# Ranking antibody variants against a DUF433 protein

The target, a DUF433 domain-containing protein from Planctomycetota: MTMTASWISKKPDRCGGDACIRETRIPVWVLVNYRRLGASDADVLRAYPGLTPADLEAAWEYAAASLAEIDSDIRENEEGAAGFVE

The starting antibody Fv: VH: EVQLVQSGAEVKKPGESLKISCKGSGYNFKNLWIGWVRQMPGKGLEWMGDILPKFGLITYSEKFKVQVTISADKSISTAYLQWSSLKASDTAMYYCARLATVDGTQLMGPLGYWGQGTLVTVSS VL: DIVMTQTPLSLSVTPGQPASISCRSSQSLQLSGGLTPLHWYLQKPGQSPQLLIYKVSNRFSGVPDRFSGSGSGTDFTLKISRVEAEDVGVYYCSQSIFGLHTFGQGTKVEIK

Backbone model:
Amino acid sequence: MTMTASWISKKPDRCGGDACIRETRIPVWVLVNYRRLGASDADVLRAYPGLTPADLEAAWEYAAASLAEIDSDIRENEEGAAGFVE
Amino acid sequence: EVQLVQSGAEVKKPGESLKISCKGSGYNFKNLWIGWVRQMPGKGLEWMGDILPKFGLITYSEKFKVQVTISADKSISTAYLQWSSLKASDTAMYYCARLATVDGTQLMGPLGYWGQGTLVTVSS
Amino acid sequence: DIVMTQTPLSLSVTPGQPASISCRSSQSLQLSGGLTPLHWYLQKPGQSPQLLIYKVSNRFSGVPDRFSGSGSGTDFTLKISRVEAEDVGVYYCSQSIFGLHTFGQGTKVEIK
Repeated sequence: MTMTASWISKKPDRCGGDACIRETRIPVWVLVNYRRLGASDADVLRAYPGLTPADLEAAWEYAAASLAEIDSDIRENEEGAAGFVE
Repeated sequence: EVQLVQSGAEVKKPGESLKISCKGSGYNFKNLWIGWVRQMPGKGLEWMGDILPKFGLITYSEKFKVQVTISADKSISTAYLQWSSLKASDTAMYYCARLATVDGTQLMGPLGYWGQGTLVTVSS
Repeated sequence: DIVMTQTPLSLSVTPGQPASISCRSSQSLQLSGGLTPLHWYLQKPGQSPQLLIYKVSNRFSGVPDRFSGSGSGTDFTLKISRVEAEDVGVYYCSQSIFGLHTFGQGTKVEIK
């Protein structure tokens, strides 16, 4: 049993099937987006105090192995918001 | 034409429960972060937390995370703020506010749209 | 927690004169790629707050060009080039780093 498999889940009733941390509703693509905007691991843990460093390690490993999926998730969310540019 | 319409003023006694609402229209409610801001009488603004209704993803201010519950019902485009047991110190104006989408994202964005406020008075 | 400190807390301004409000953060708000999530709001008497300036210097839709923002790192300024009667109210700076918002104490602007 790998740590990545137990730390990342893709459930239809959570995050619309997007990869999430454990049984949380925190999508991996949200965390990747923060990191790309300049977040450190410490910053992310401060913003999401229910997460651990191991959670972030699992998220980053998942994202590195699934970059096209994560980029698609980010793009889909941005497209859903695109009609409301202010 | 983005509008946030809040439930009416409340007068309550300490120990009572309360759930106030904020209905969003003119945008796709489930896709955009909406949150709550408290303003105590004569005081400044305090952000309490927000929710992304699509995922039920909630971020709380550390100060408020054990004092209130934030929720949403996507089917009626409505966000909620609720207390299980009100205190006199909960007397305040409560605003809902939606993050603006600026530069293609809401991430780290400003509170672009505000409800009219709900005055909650808790007196013993 | 990022603390936002405004000065002055109160201003009385003759109509048509400029006004300047300072906002300082307890730590740098500047991120990789230049993103600085520092915003300004106005709450007019008896009204809800309204967004004026986002990400330091960008005017929100419908905001007059007499409002301008500047600054970097921990030190930010809102300027009103010519104060009008409708500009009366309380001005707040705010940061939104990683979705956690904090506000300054507010600066009350009055007309003399």

The site spans the target's C15, D18 and R25 to W29, a largely helical patch from N33 to A47, and the C-terminal stretch from E76 to E86. Numbering is sequential along each chain. Antibody residues are marked VH or VL, and unmarked residues belong to the target.

All structures and binding effects here are computed predictions, not experimental findings. Each candidate is compared with its parent, the best design so far.

## 1. VH N31Y

Q: VH N31, in CDR-H1, only grazes G80. Which is predicted to bind more tightly, VH N31Y or the parent?

A: The candidate, which becomes the parent. Tyrosine lies against N77, G80 and A81, probably covering helix surface that asparagine is too short to reach. The gain comes although E86 loses its salt bridge with VH R98 and its contact with VH Y113.

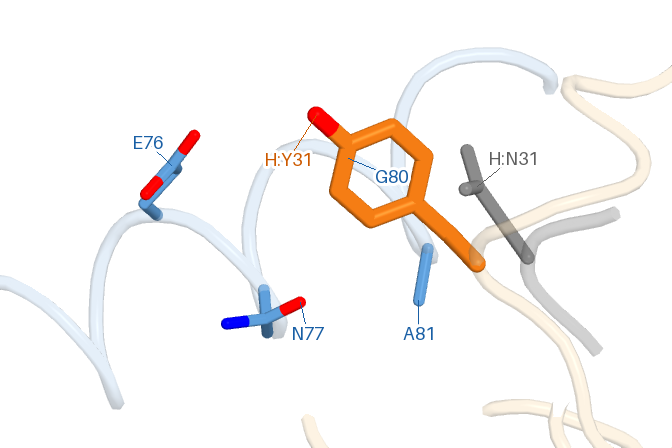
VH N31Y near E76, N77, G80 and A81, with the old side chain gray, the new one orange and target residues blue. Throughout, dashed lines are the polar contacts of just the one model drawn; only those that persist from model to model count as bonds in the text.

## 2. VH F55Y

Q: VH F55, in CDR-H2, touches C15, D18, P27 and W29, and its backbone hydrogen-bonds to R25. Does VH F55Y sacrifice predicted binding strength?

A: No, predicted strength improves greatly, and the change is kept. Tyrosine retains those contacts and adds hydrogen bonds to D18, W29 and N77, while VL L100 gains contact with A47. The hydroxyl appears to satisfy polar groups around a site that already suits the ring.

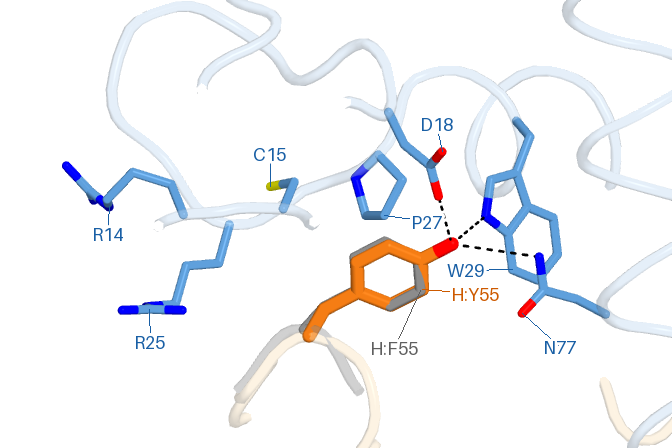
VH F55Y among C15, D18, R25, P27, W29 and N77.

## 3. VH Y113F

Q: VH Y113, in CDR-H3, has no lasting target contact in this parent. Is VH Y113F a help, a hindrance or neither for predicted binding?

A: Neither, really, so the parent stays. Phenylalanine meets E86, while the contacts of VL F98 with Y34 and VL L100 with A47 lapse. A nonpolar ring probably gains little beside a terminal glutamate.

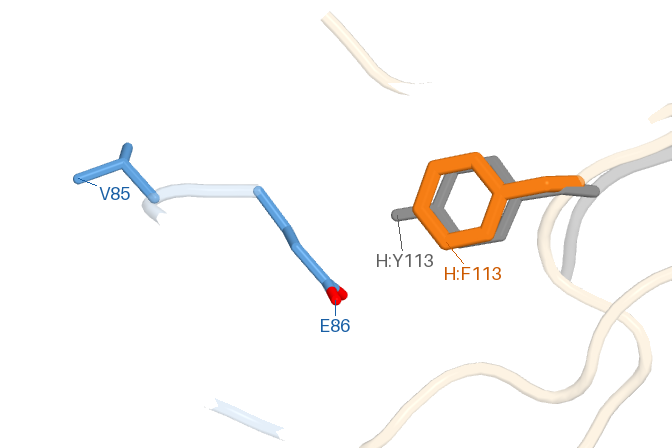
VH Y113F with V85 and E86.

## 4. VH Y31W

Q: VH Y31 rests against N77, G80 and A81. Between VH Y31W and the parent, which has the tighter modelled binding?

A: The parent, by a wide margin, and it stays. Tryptophan touches E76, N77 and G80 but leaves A81. VH K54 loses its salt bridge to E76 and hydrogen bond to N77, and VL L100 loses A47. The larger ring may crowd that lysine away from its partners.

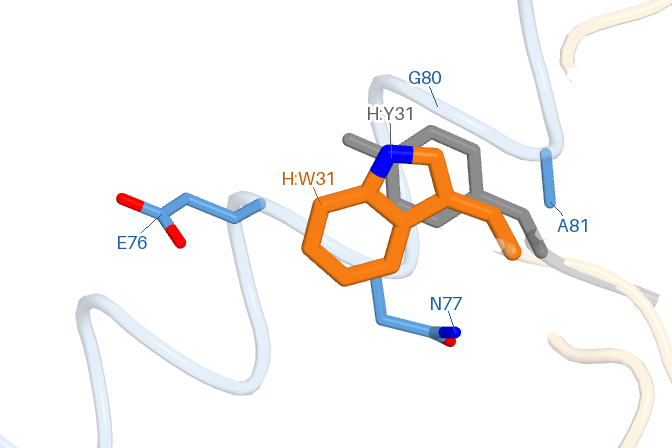
VH Y31W with E76, N77, G80 and A81.

## 5. VH Y31L

Q: Does VH Y31L, replacing the same ring over N77, G80 and A81, sacrifice predicted strength?

A: No, predicted strength is preserved, and the parent stays. Leucine still reaches N77 and G80, suggesting that an aromatic ring is optional here. VH T105 and the VH Q106 backbone gain hydrogen bonds to E78, perhaps offsetting the lost contacts of VH K54 with E76 and VL L100 with A47.

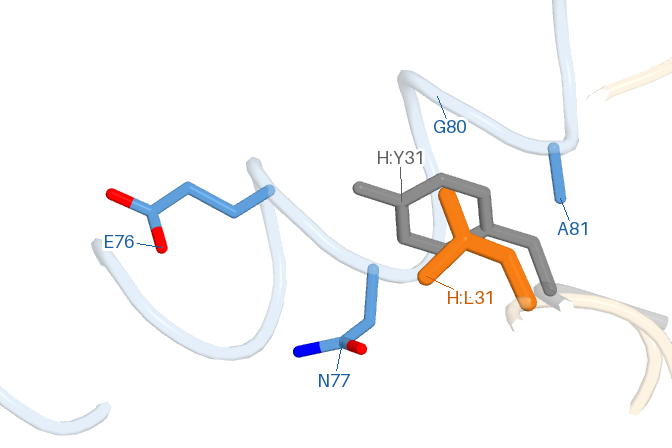
VH Y31L with E76, N77, G80 and A81.

## 6. VH Y55M

Q: VH Y55 nestles against C15, D18, P27 and W29, hydrogen-bonding to D18, W29 and N77. What is the computed verdict on VH Y55M: help, hindrance or neither?

A: A hindrance, so tyrosine stays. Methionine keeps C15, D18, P27 and the backbone bond to R25, but loses W29 and the side-chain hydrogen bonds, the likely cause. New contacts of VH L52 with W29, VH T105 with E78 and VH Y113 with E86 do not make up the difference.

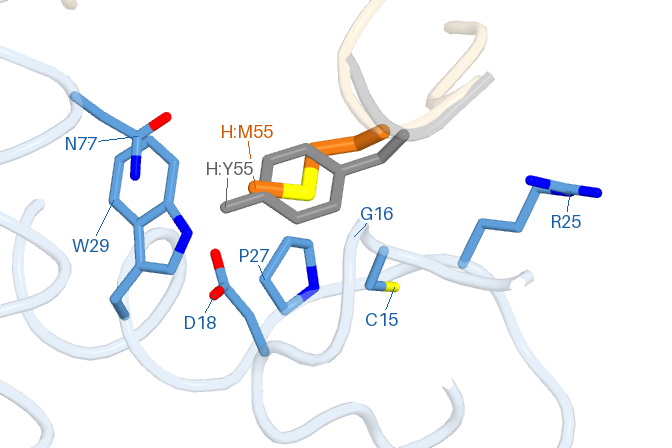
VH Y55M among C15, D18, R25, P27, W29 and N77.

## 7. VH T101Y

Q: VH T101, in CDR-H3, touches only A82. Which is expected to bind more tightly, VH T101Y or the parent?

A: The candidate, which is carried forward. Tyrosine spreads across E78, A81 and A82 and hydrogen-bonds to the E78 backbone, while its own backbone bonds to E86. Small alanine side chains plausibly let a broad ring lie close to the helix.

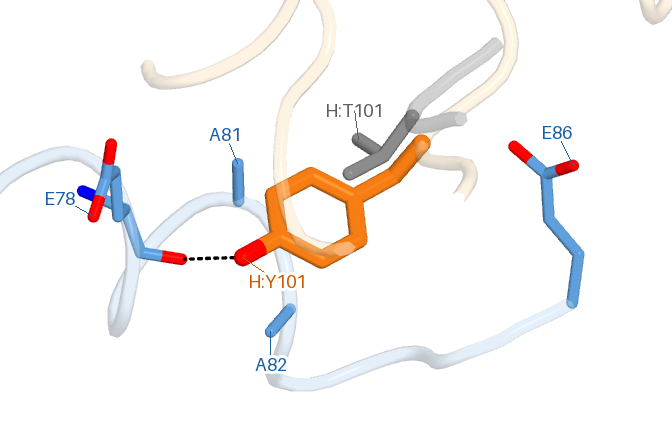
VH T101Y with E78, A81, A82 and E86.

## 8. VH Y113F

Q: In the current parent, VH Y113 touches E86 and hydrogen-bonds to it. Does VH Y113F cost predicted strength in this setting?

A: No, predicted strength holds, and the parent stays. Phenylalanine makes no persistent target contact, so the bond to E86 seems to be worth little, perhaps because water readily replaces it at a chain end.

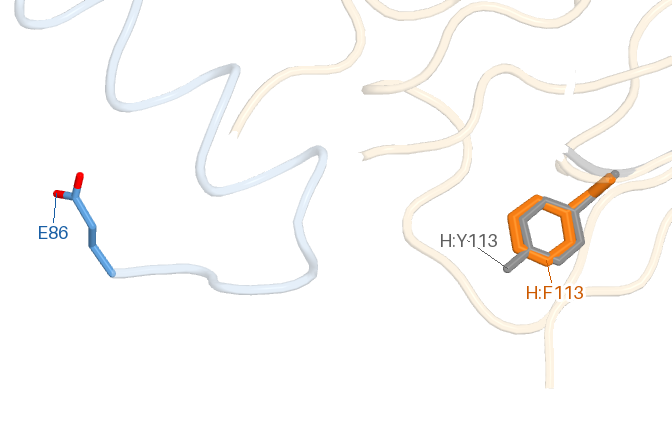
VH Y113F with E86.

## 9. VH V102K

Q: VH V102, in CDR-H3, makes no regular contact with the target. Does VH V102K help modelled binding, hinder it or do neither?

A: Neither, and the change is dropped. Lysine also finds no stable partner, though VH N28 gains a hydrogen bond to the G80 backbone. An unpaired positive charge apparently adds little.

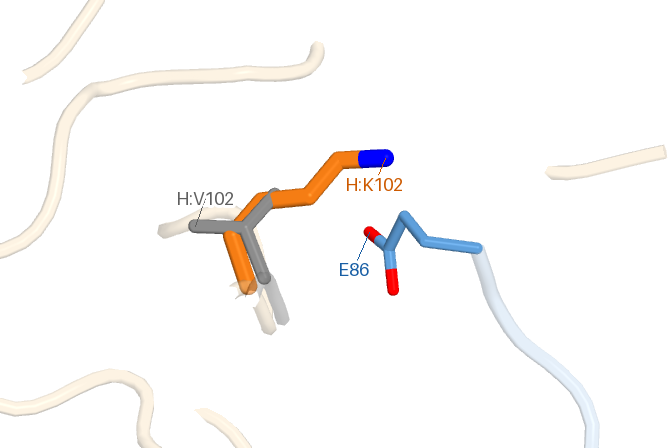
VH V102K with E86.

## 10. VH Y55R

Q: VH Y55 contacts C15 and P27 and hydrogen-bonds to D18, W29, N77 and, through its backbone, R25. Which is predicted to hold the target more tightly, VH Y55R or the parent?

A: The parent, by far, so it stays. Arginine forms salt bridges with D18, D73 and E76 and bonds with the backbones of G16 and D73, but abandons C15, R25, P27, W29 and N77. VH Y31 and VH K54 also lose N77. Charge pairing seems unable to replace the ring's fit and the network around it.

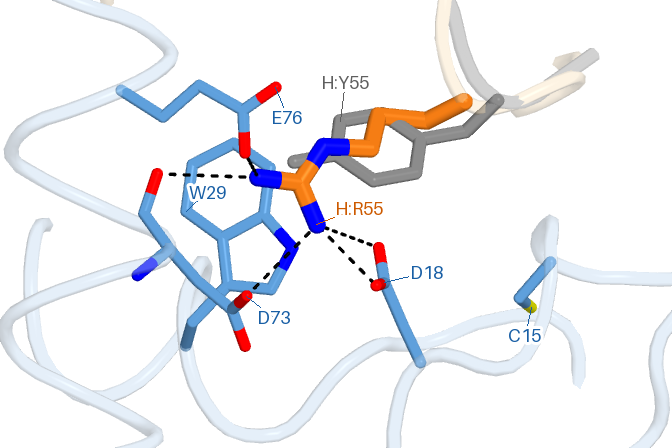
VH Y55R with C15, D18, W29, D73 and E76, the parent superimposed on the candidate's pose.

## 11. VH N28D

Q: VH N28, in CDR-H1, leans on F84. Does VH N28D sacrifice computed affinity?

A: No, computed affinity is about the same, and the parent stays. Aspartate only brushes G80 and V85, which suggests that the F84 contact is dispensable.

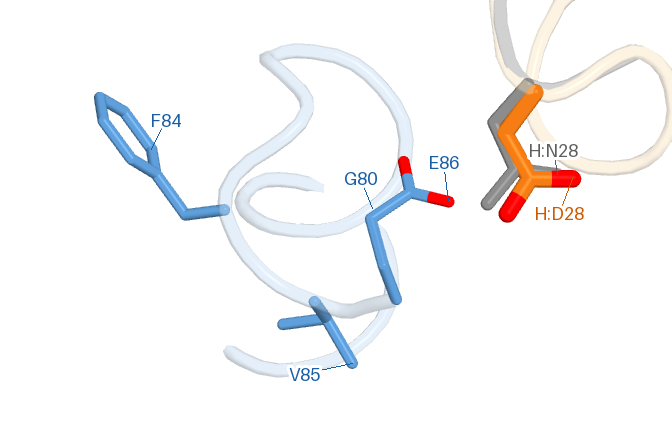
VH N28D with G80, F84, V85 and E86.

## 12. VH Y27W

Q: VH Y27, in CDR-H1, also sits against F84. Is VH Y27W expected to be a help, a hindrance or neither?

A: Neither, so tyrosine stays. Tryptophan has no sustained target contact. Giving up an aromatic pairing without penalty again suggests that the target's tail contributes little.

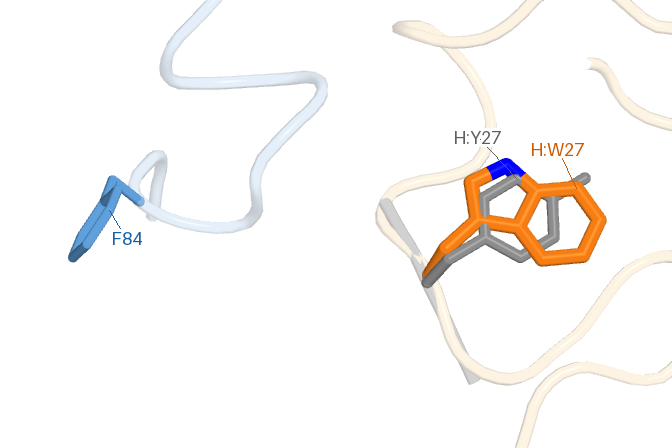
VH Y27W with F84.

## 13. VH Y31Q

Q: VH Y31 covers N77, G80 and A81. Compare VH Y31Q with the parent: which has the higher predicted affinity?

A: The parent, which is retained. Glutamine touches only G80, VH K54 loses its salt bridge with E76 while gaining one with D18, and VL F98 leaves G38. Since leucine reaches N77 and is tolerated, the flexible polar chain probably covers too little of the helix.

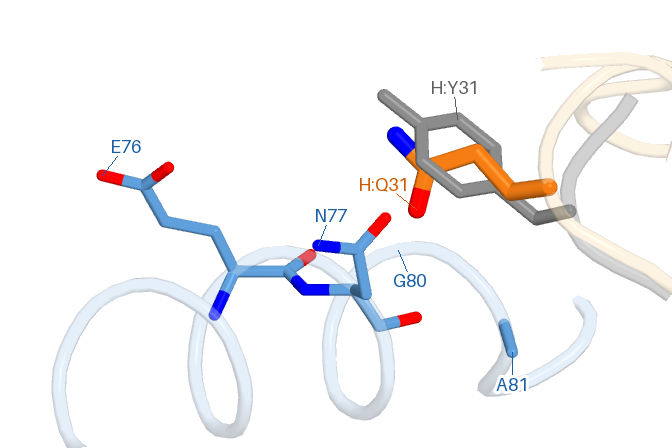
VH Y31Q with E76, N77, G80 and A81.

## 14. VL F98V

Q: VL F98, in CDR-L3, presses against Y34, G38, A39 and D43. Does VL F98V sacrifice modelled binding strength?

A: No, modelled strength improves, and this candidate becomes the parent. Valine touches Y34, D43 and A47, and its backbone hydrogen-bonds to Y34. VL L31 now meets G38 and VL S32 bonds to the G38 backbone, although VH M108 leaves L37. The smaller side chain may let both VL loops settle closer.

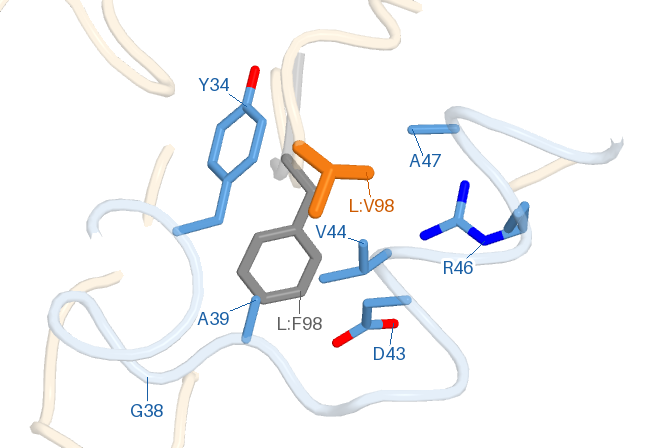
VL F98V among Y34, G38, A39, D43 and A47.

## 15. VH N28V

Q: VH N28 now rests on V85. What is the predicted verdict on VH N28V: help, hindrance or neither?

A: Neither, really, and the parent stays. Valine touches E86 instead, and VH Y101 loses its hydrogen bond to the E78 backbone. That tyrosine may therefore owe more to surface coverage than to this bond.

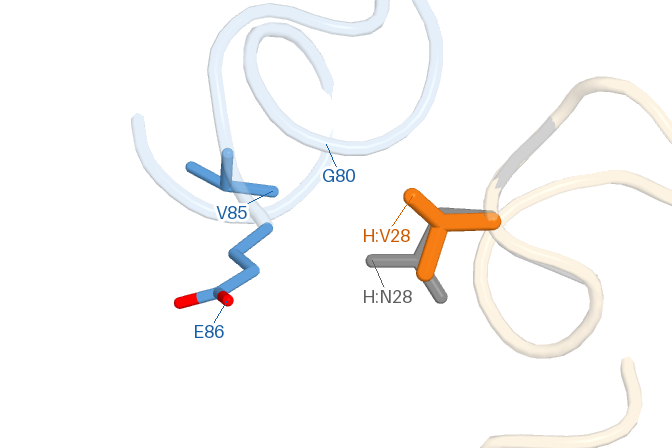
VH N28V with G80, V85 and E86.

## 16. VL L100P

Q: VL L100, in CDR-L3, contacts R46 and A47. Which is computed to bind more tightly, VL L100P or the parent?

A: They look equivalent, so the parent stays. Proline keeps only R46, and VL V98 loses its backbone bond to Y34. Meanwhile VL G99 bonds to A47, backbone to backbone, and VH M108 reaches L37 and A39. These gains and losses plausibly cancel.

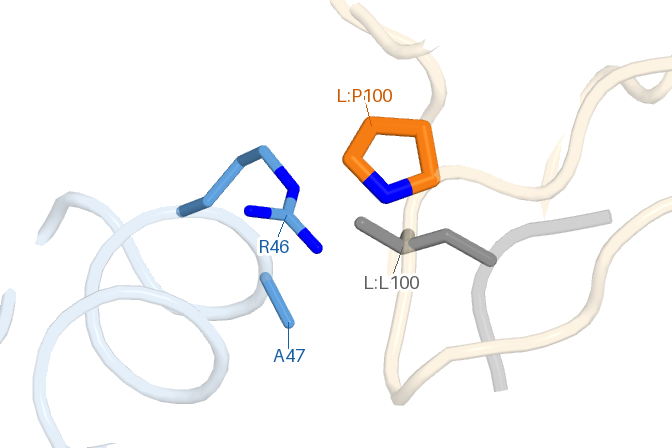
VL L100P with R46 and A47.

## 17. VH G104Y

Q: VH G104, in CDR-H3, hardly reaches E78. Does VH G104Y give up predicted strength?

A: No, predicted strength is preserved, and the parent stays. Tyrosine likewise only skims E78, and VH Y55 sits less closely against N77. The added ring probably finds no surface to cover.

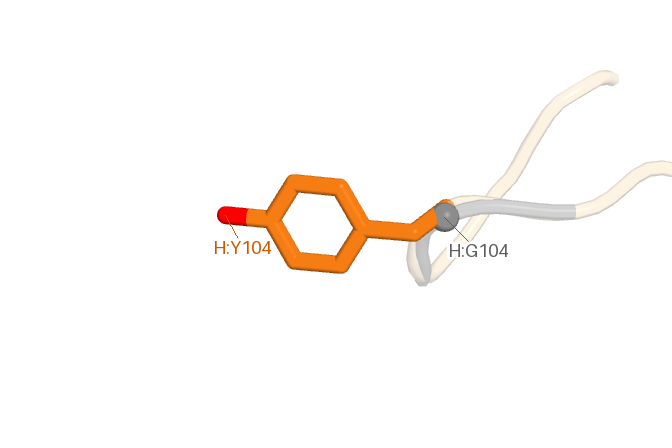
VH G104Y, with no target residue near enough to draw.

## 18. VH T105V

Q: VH T105, in CDR-H3, hydrogen-bonds to E78. Is VH T105V a help, a hindrance or neither for modelled binding?

A: Neither, and threonine stays. Valine lacks the hydroxyl and touches L37 instead, as does VH M108, while VH Y55 eases away from N77. A polar contact seems to be traded for nonpolar ones of similar worth.

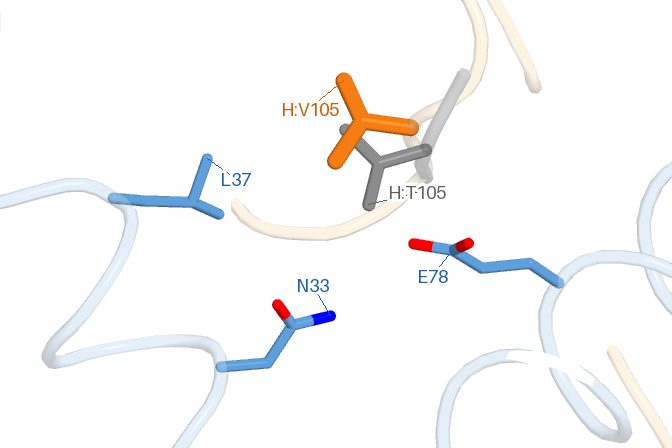
VH T105V with N33, L37 and E78.

## The resulting design and its lessons

The best design overall carries VH N31Y+F55Y+T101Y and VL F98V: VH: EVQLVQSGAEVKKPGESLKISCKGSGYNFKYLWIGWVRQMPGKGLEWMGDILPKYGLITYSEKFKVQVTISADKSISTAYLQWSSLKASDTAMYYCARLAYVDGTQLMGPLGYWGQGTLVTVSS VL: DIVMTQTPLSLSVTPGQPASISCRSSQSLQLSGGLTPLHWYLQKPGQSPQLLIYKVSNRFSGVPDRFSGSGSGTDFTLKISRVEAEDVGVYYCSQSIVGLHTFGQGTKVEIK

It is predicted to bind far better than the start, and its interface is modelled with confidence.

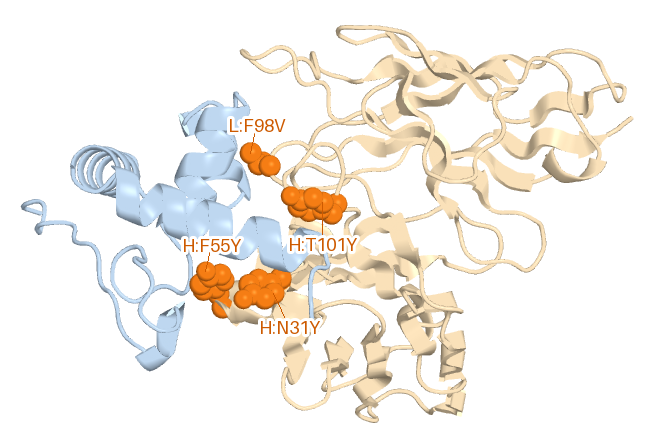
The final complex, with the target pale blue, the antibody pale orange and side chains that differ from the start as orange spheres.

The predictions favor tyrosine at VH 55 above all, with its ring against C15, P27 and W29 and its hydroxyl among D18, W29 and N77. Phenylalanine, methionine and arginine all fall short. Beside it, VH K54 pairs with D18 and E76 and bonds to N77, and both of the steepest declines include losing that N77 bond.

Along the target's C-terminal helix, the predictions favor tyrosine or leucine at VH 31 to cover N77 and G80, and tyrosine at VH 101 to cover E78, A81 and A82. Near Y34 and D43, they prefer compact valine to phenylalanine at VL 98. VH L107, VH M108 and VL L35 add nonpolar contact around Y34 and L37, though no candidate tests them.

Changes facing F84 to E86, or adding charge or bulk without a partner, make little predicted difference. The things to avoid are oversized tryptophan or polar amides at VH 31, a bulky ring at VL 98, and giving up the tyrosine at VH 55, even for new salt bridges.